# Mutating a nanobody against a Sphingobacterium universal stress protein

Target, a universal stress protein family member from Sphingobacterium: MAKATRVLIPSDFTIDSLFFVIESIEQSKAEQLDVILVYGNRSSTSISELLGITLEDQLHDLQSEDFLKACQMICHRYESRKLTIYADILGADNPNYLQHYLKGARIDEVKIPADYQFEKRTRHFFDVAQALLHLKSRAKHIPIVERAGISKTGSNVLADLFFNKKWYVNY

Starting nanobody, numbered sequentially along its chain: EVQLVESGGGLVQAGESLRLSCAASGSTSFIHVSGWYRQPPGKQREGVAAINFNDETGYAESVKGRFAISKANAKNTVYLQMNSLRPEDTAVYYCKVVAFSREYWGQGTQVTVSS

Folding the sequences together gives this model.
Amino acid sequence: MAKATRVLIPSDFTIDSLFFVIESIEQSKAEQLDVILVYGNRSSTSISELLGITLEDQLHDLQSEDFLKACQMICHRYESRKLTIYADILGADNPNYLQHYLKGARIDEVKIPADYQFEKRTRHFFDVAQALLHLKSRAKHIPIVERAGISKTGSNVLADLFFNKKWYVNY
Amino acid sequence: EVQLVESGGGLVQAGESLRLSCAASGSTSFIHVSGWYRQPPGKQREGVAAINFNDETGYAESVKGRFAISKANAKNTVYLQMNSLRPEDTAVYYCKVVAFSREYWGQGTQVTVSS
Repeated sequence: MAKATRVLIPSDFTIDSLFFVIESIEQSKAEQLDVILVYGNRSSTSISELLGITLEDQLHDLQSEDFLKACQMICHRYESRKLTIYADILGADNPNYLQHYLKGARIDEVKIPADYQFEKRTRHFFDVAQALLHLKSRAKHIPIVERAGISKTGSNVLADLFFNKKWYVNY
Repeated sequence: EVQLVESGGGLVQAGESLRLSCAASGSTSFIHVSGWYRQPPGKQREGVAAINFNDETGYAESVKGRFAISKANAKNTVYLQMNSLRPEDTAVYYCKVVAFSREYWGQGTQVTVSS
């Protein structure tokens, strides 16, 4: 049965944040892997925005061309794992919302980068990692794992991936 | 990954009611917003009604008080109850859902209201 393991990782959608994604892939034993990157941005409750708001436009604005290219290169590097990287925006930080998201998106595990300072890129930003850590005692069905001190290994792989390929030696 | 199946359209007389349904498959997704849009003959597509995860709703002014959006979470289905239908409600009605911050659209269902 070739079902992908679905891993959720809090993200600010920056290239620097991808070191933890690479490290998480390297540590995983799953034969097929889906990585769901999530950014926290509290939603407006305006009814007019419900009719016209598009989370797709928000997601597009947060994902630079270079970030998207980096994600594509990571997927190519791990092609044998059938890696897919998804991105999403979470609209609330309360425990009930987060638990429903984890269930609805069929998340198998949550991996959180320790000692990483997420870039605040929107007015209503919230720290998804802290919200998930607060949930940890309630989320008994889904492991929430915080990883400390792994940025150096992921940074080395990221640097090798980017500096040895002509397109991202962009000057 | 998200597929939408719309039903419930048809031909009705002015003043009558119809109920549209939109079932979403691909249960690996969290649905942030569901909604209905319509495209009247020779006009641009316009928003009709939307409902979010928290059951907050929004309506176009032309349908307030006549249309009601609702959802059945257990079935991943969104409904549009259309009451007191008028000939100007004639349109192709489209279901939309937002999952993974991406929009997914149904193929549309025709609603025709004769005078």

All structures here are predicted, and every verdict on binding is computed from them rather than measured.

## Mutant 1: F30->N + S101->H

In the binder's CDR1, F30 rests against target Y97, H100, Y101 and G104. S101 in CDR3 hydrogen-bonds to target E56, D88 and I89. How do asparagine and histidine compare?

Result: The mutant scores far below the starting design, which remains the incumbent. The model cannot place it confidently. Lost aromatic packing or crowding at position 101 could be responsible.

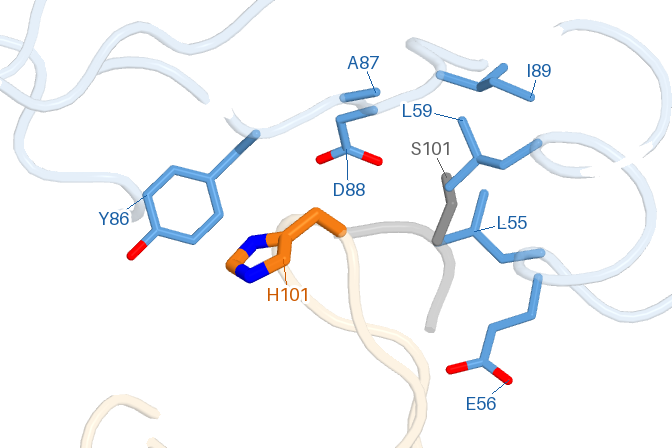
S101->H near target L55, E56 and D88, with the old side chain gray, the new one orange and target residues blue. These views use one predicted model apiece and draw its polar contacts as dashes; some don't hold up in repeat predictions, and the text doesn't count them.

## Mutant 2: F30->I + S101->G

What if isoleucine replaces the F30 ring beside target Y97 and Y101, while glycine removes the S101 hydroxyl near target D88?

Result: A large predicted loss, with no reliable pose. Hydrophobicity alone may not replace a flat ring, though the glycine could also contribute.

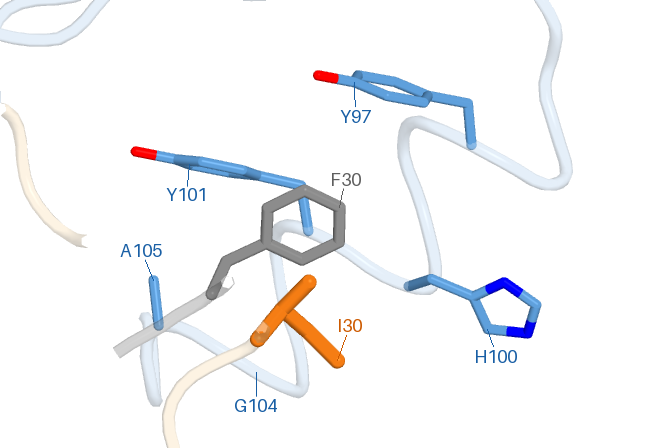
F30->I, laid onto the earlier design's pose, beside target Y97, H100 and Y101.

## Mutant 3: S29->W + F100->E

Binder S29 in CDR1 makes a backbone hydrogen bond with target G104, and F100 in CDR3 lies against target I36, Y86 and D88. Do tryptophan and glutamate suit these sites?

Result: The mutant is predicted to bind more weakly. W29 reaches target A105 but loses the backbone bond, and E100 finds no steady partner. A carboxylate is probably a poor match for a partly hydrophobic patch containing target D88.

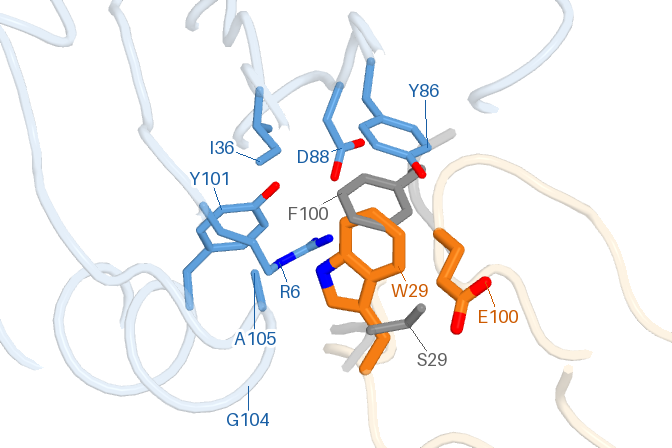
F100->E + S29->W with target I36, Y86, D88, G104 and A105.

## Mutant 4: F30->V + S101->T

Binder F30 covers the target helix around Y97, and S101 bonds to the target strand at D88. What happens with a small hydrophobe at 30 and a branched hydroxyl side chain at 101?

Result: By the model, binding is much less likely, and the pose is uncertain. Valine may cover too little of the helix, or threonine's extra methyl may not fit.

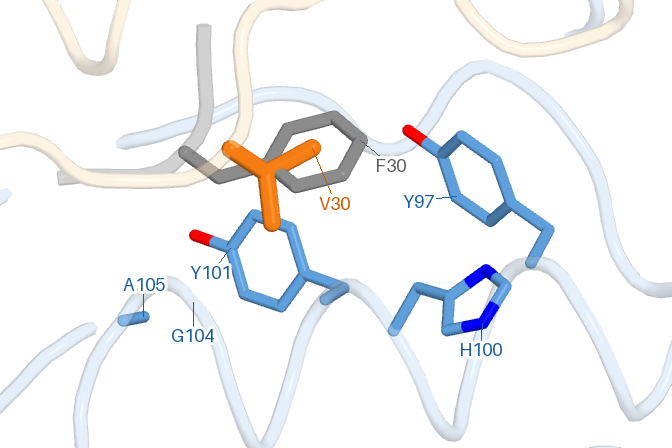
F30->V beside target Y97, H100 and Y101.

## Mutant 5: S101->G + E103->D

Besides its hydrogen bonds, binder S101 touches target L55 and L59. E103, also in CDR3, touches target T54 and bonds through its backbone to target E56, whose like charge lies close. What does shortening both do?

Result: This mutant is predicted to bind more tightly and becomes the incumbent. G101 only grazes target L55, A87 and D88, while D103 contacts T54 and L55 and hydrogen-bonds to the L55 backbone. The shorter acid may ease repulsion, and glycine may let the loop resettle. Since glycine is tolerated here, F30->I becomes the likelier culprit in mutant 2.

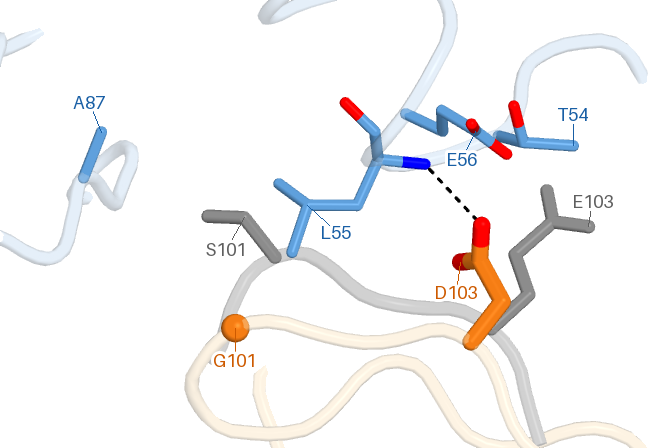
S101->G + E103->D near target T54, L55 and E56, with the old binder laid onto the new pose.

## Mutant 6: F30->V + N52->Y

Binder F30 still meets target Y97, H100 and Y101, while N52 in CDR2 just brushes target S43. Can a ring be removed at one site and added at the other?

Result: The mutant falls far below the incumbent, without a dependable pose. F30->V has now fared badly with different partners, which casts suspicion on it without clearing the tyrosine.

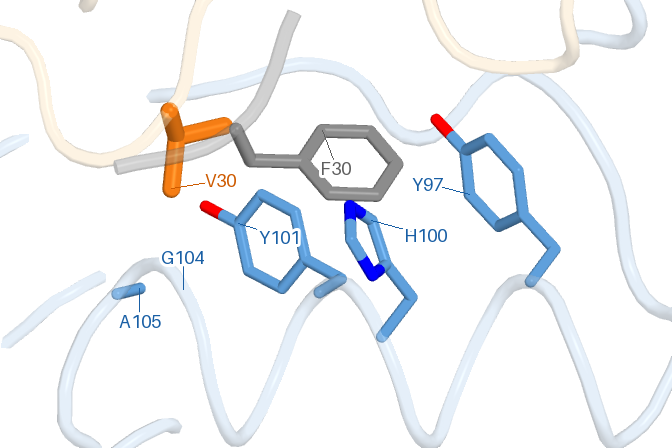
F30->V with target Y97, H100, Y101 and G104.

## Mutant 7: H32->K + V98->T

Binder H32 in CDR1 hydrogen-bonds to target D88 and Y97 and leans on Y101. V98 in CDR3 touches target L55. How do lysine and threonine fare?

Result: A predicted gain, and both mutations are carried forward. K32 forms a salt bridge with target D88 and bonds to the I89 backbone, while T98 keeps the L55 contact. Elsewhere, binder N52 bonds to target S43, and framework Y37 switches from the backbone of target L51 to that of L50. Charge pairing plausibly helps, but neither mutation is tested alone.

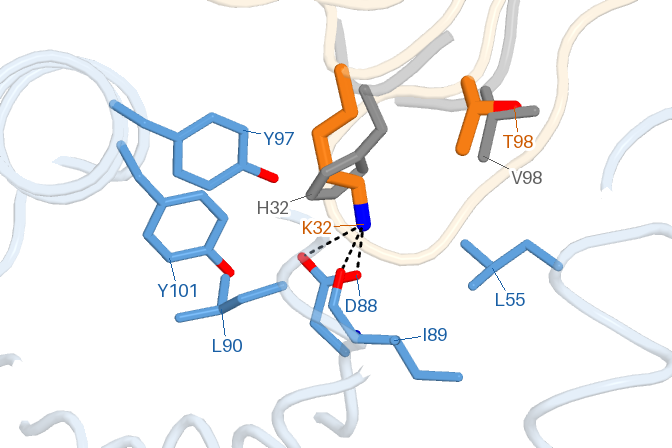
H32->K + V98->T with target L55, D88, I89 and Y97.

## Mutant 8: F30->Y + T57->M

Tyrosine adds a hydroxyl to binder F30 where it meets target Y97, H100 and Y101. Methionine lengthens T57, a CDR2 residue that skims target I47. What follows?

Result: Much weaker binding is predicted, and no pose is trustworthy. The hydroxyl may be hard to accommodate against the helix, although methionine could also be at fault.

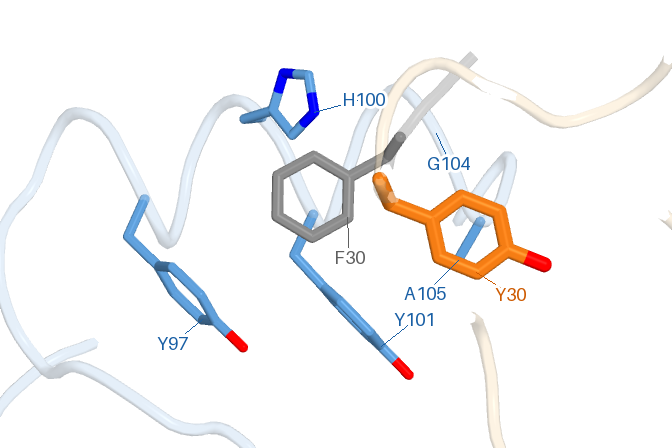
F30->Y beside target Y97, H100 and Y101.

## Mutant 9: N52->E + Y59->R

In CDR2, binder N52 hydrogen-bonds to target S43 and contacts I47, and the Y59 backbone bonds to target S48. What do charged replacements do?

Result: The mutant scores below the incumbent. E52 has no stable contact, and R59 only brushes target I47. Both hydrogen bonds disappear, which may explain the loss.

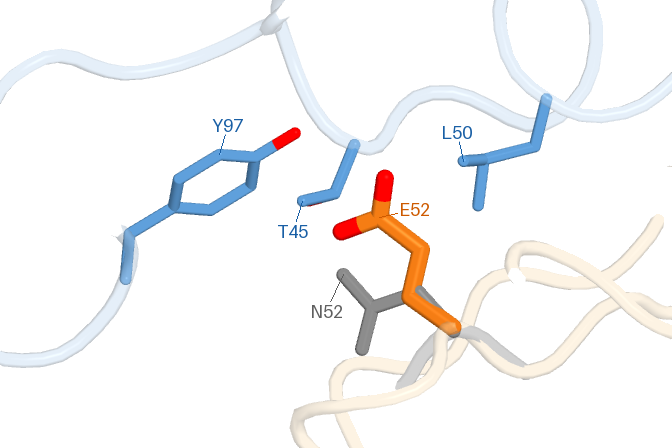
N52->E near target T45, L50 and Y97, with the old binder laid onto the new pose.

## Mutant 10: N54->H + E56->H

Also in CDR2, binder N54 hydrogen-bonds to target N94, and binder E56 lies against target S44 and I47. How does histidine serve at both positions?

Result: The model finds this mutant far less likely to bind. H54 keeps the N94 bond and adds contact with target Y97, but H56 holds nothing steadily, and binder N52 loses its bond to target S43. Loosening along the target's S43 to I47 stretch may outweigh the added contact.

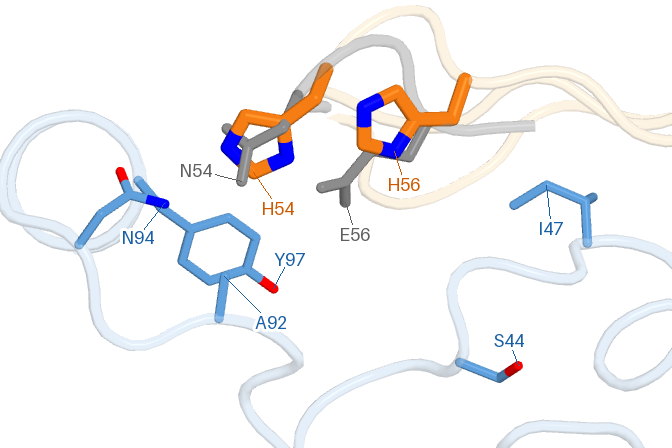
N54->H + E56->H with target S44, I47, N94 and Y97.

## Mutant 11: F53->I + F100->W

Binder F53 in CDR2 sits against target Y97 and H100. Binder F100 now lies on target Y101, G104 and A105. What if the first loses its ring and the second gains a larger one?

Result: The predicted loss is large, and the placement is unresolved. Isoleucine may give up useful aromatic packing, tryptophan may be too bulky, or both.

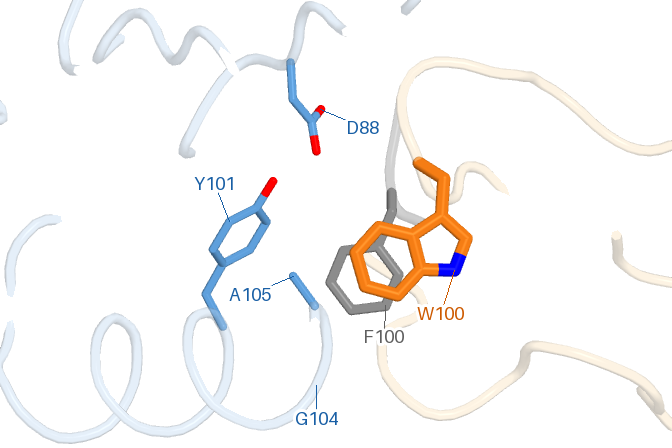
F100->W near target D88, Y101, G104 and A105.

## Mutant 12: S29->G + N52->D

Binder S29 makes only glancing contact with target G104, while N52 engages target S43 and I47. Does it matter if serine loses its side chain and the amide becomes an acid?

Result: Predicted binding weakens. G29 still grazes G104, and D52 keeps I47 but loses the S43 bond. Together with N52->E, this suggests that the site prefers a neutral amide, which can donate hydrogen bonds as well as accept them.

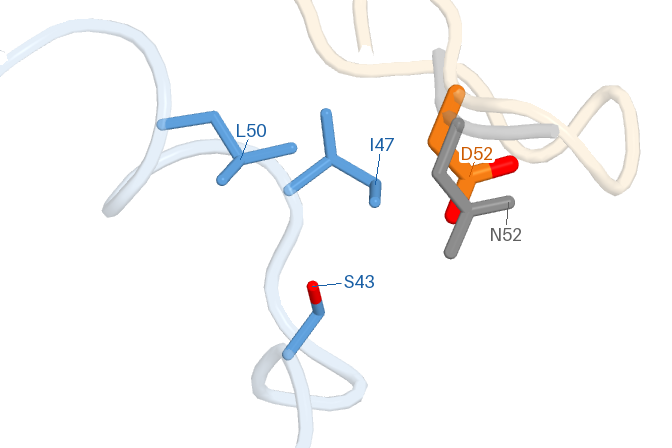
N52->D with target S43, I47 and L50.

## Mutant 13: K32->N + F100->V

Binder K32 pairs with target D88 and bonds to the I89 backbone, and F100 covers target Y101, G104 and A105. What is the effect of smaller, neutral residues at both?

Result: The mutant scores above the incumbent and replaces it. N32 hydrogen-bonds to and nestles against target Y97, while V100 retains Y101 and A105. The salt bridge is evidently dispensable in this combination. Compact side chains may seat the loops better, but the credit cannot be divided.

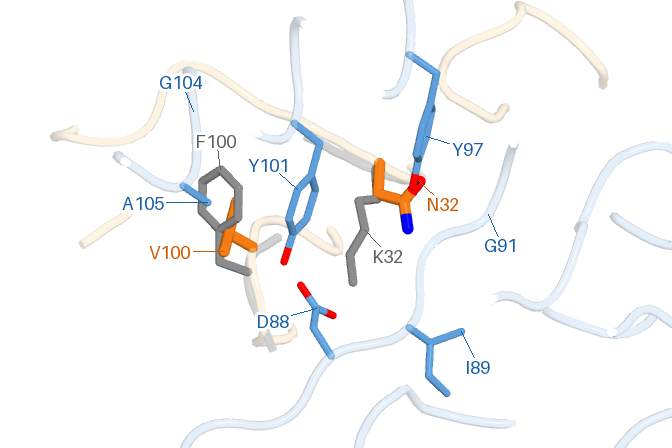
F100->V + K32->N with target D88, Y97, Y101 and A105.

## Mutant 14: S29->F + G58->S

Binder S29 lightly touches target G104, and G58 in CDR2 skims target I47, S48 and L51. How does enlarging both play out?

Result: The mutant is predicted to bind far more weakly. F29 merely brushes target G104 and R106. S58 bonds to the target T45 backbone and contacts I47, but binder N52 and N54 lose their bonds to target S43 and N94. A side chain at 58 may push CDR2 out of position.

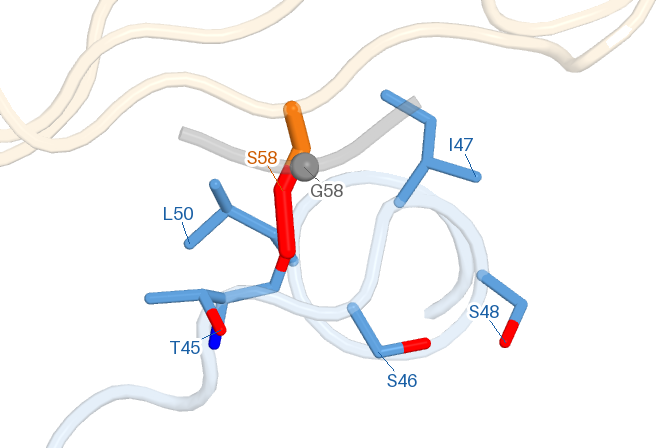
G58->S with target T45, I47 and S48.

## Mutant 15: F30->Y + D103->E

Binder F30 rests on target Y97, H100 and Y101, and D103 bonds to the target L55 backbone. What comes of these chemically conservative swaps?

Result: A steep predicted loss, with no convincing pose. F30->Y again appears in a poor mutant, though restoring glutamate may also bring back repulsion from target E56.

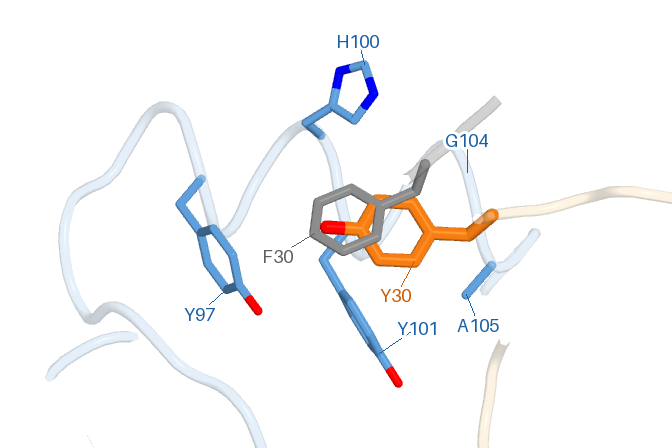
F30->Y with target Y97, H100, Y101 and G104.

## Mutant 16: N32->V + A50->L

Binder N32 hydrogen-bonds to target Y97, and A50 in CDR2 makes faint contact with target I47 and L51. How do more hydrophobic residues compare?

Result: Binding becomes much less likely by the model, which cannot settle on a pose. Valine lacks the side-chain hydrogen bonding that histidine, lysine and asparagine each supply at 32, and leucine may overfill the space at 50.

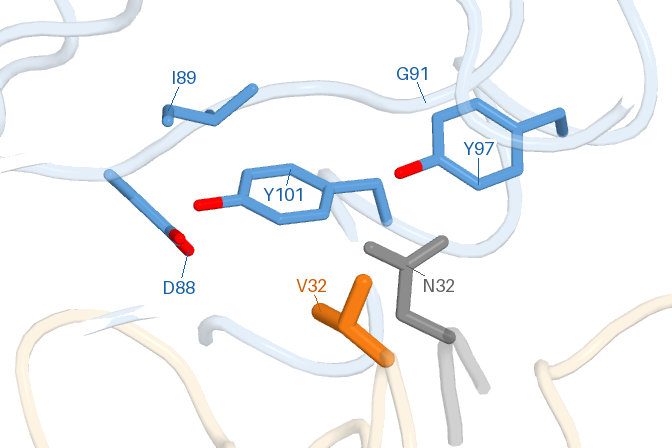
N32->V near target D88, Y97 and Y101.

## Mutant 17: V100->M + G101->A

Binder V100 contacts target Y101 and A105, and the G101 backbone now bonds to target D88. What does a little more bulk in CDR3 do?

Result: It scores below the incumbent. M100 keeps the same partners, and A101 keeps its bond while pressing against D88. The contacts do not explain the loss.

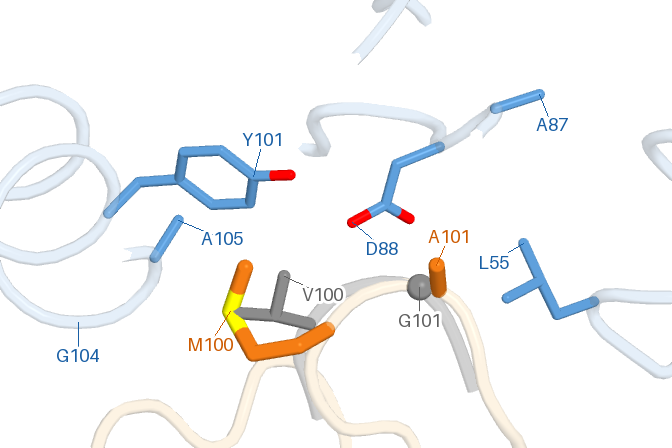
V100->M + G101->A with target D88, Y101 and A105.

## Mutant 18: E56->T + Y59->A

Binder E56 lies against target S44, and Y59 grazes target S48 and L51. What happens when both are trimmed?

Result: Weaker binding is predicted. T56 contacts target T45 instead, and A59 just reaches I47 and L51. Binder N54 loses its bond to target N94, and V33 leaves target L50, suggesting a shift that spreads beyond the mutations.

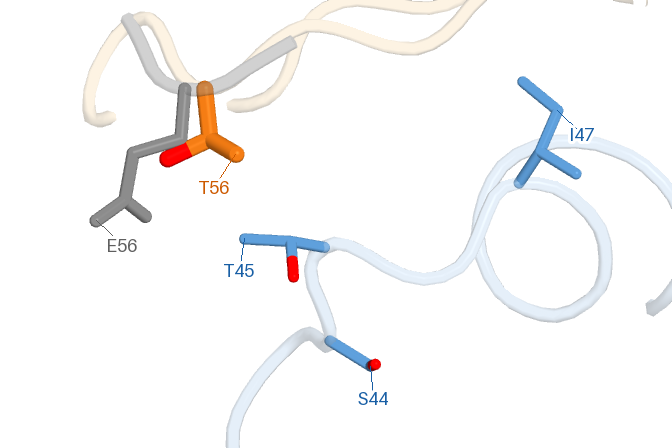
E56->T with target S44, T45 and I47.

## What the target wants from a binder

The best design is mutant 13, which carries H32->N + V98->T + F100->V + S101->G + E103->D. It scores far above the start and has a confidently predicted interface.

Its sequence: EVQLVESGGGLVQAGESLRLSCAASGSTSFINVSGWYRQPPGKQREGVAAINFNDETGYAESVKGRFAISKANAKNTVYLQMNSLRPEDTAVYYCKVTAVGRDYWGQGTQVTVSS

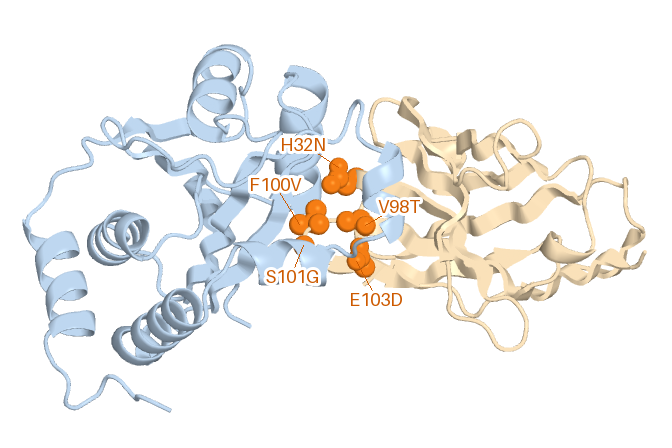
The whole final complex, with the target pale blue, the binder pale orange and side chains that differ from the start as orange spheres.

Because mutations come in pairs, preferences at single positions are inferences. Against the target helix bearing Y97, H100 and Y101, the predictions favor phenylalanine at binder positions 30 and 53, a polar residue such as asparagine at 32, and a compact valine at 100. Every mutant that replaces F30, even with tyrosine, loses a reliable pose.

In CDR2 they favor asparagines at 52 and 54, bonding to target S43 and N94, with E56, G58 and Y59 retained. Binder V33 and Y37 hold target L50 and L51. In CDR3 they favor threonine at 98 against target L55, glycine at 101 beside target D88, and aspartate at 103 bonding to the L55 backbone.

The predictions argue against acids at binder positions 52 and 100, a purely hydrophobic residue at 32, and added bulk at 29, 50, 58 or 101.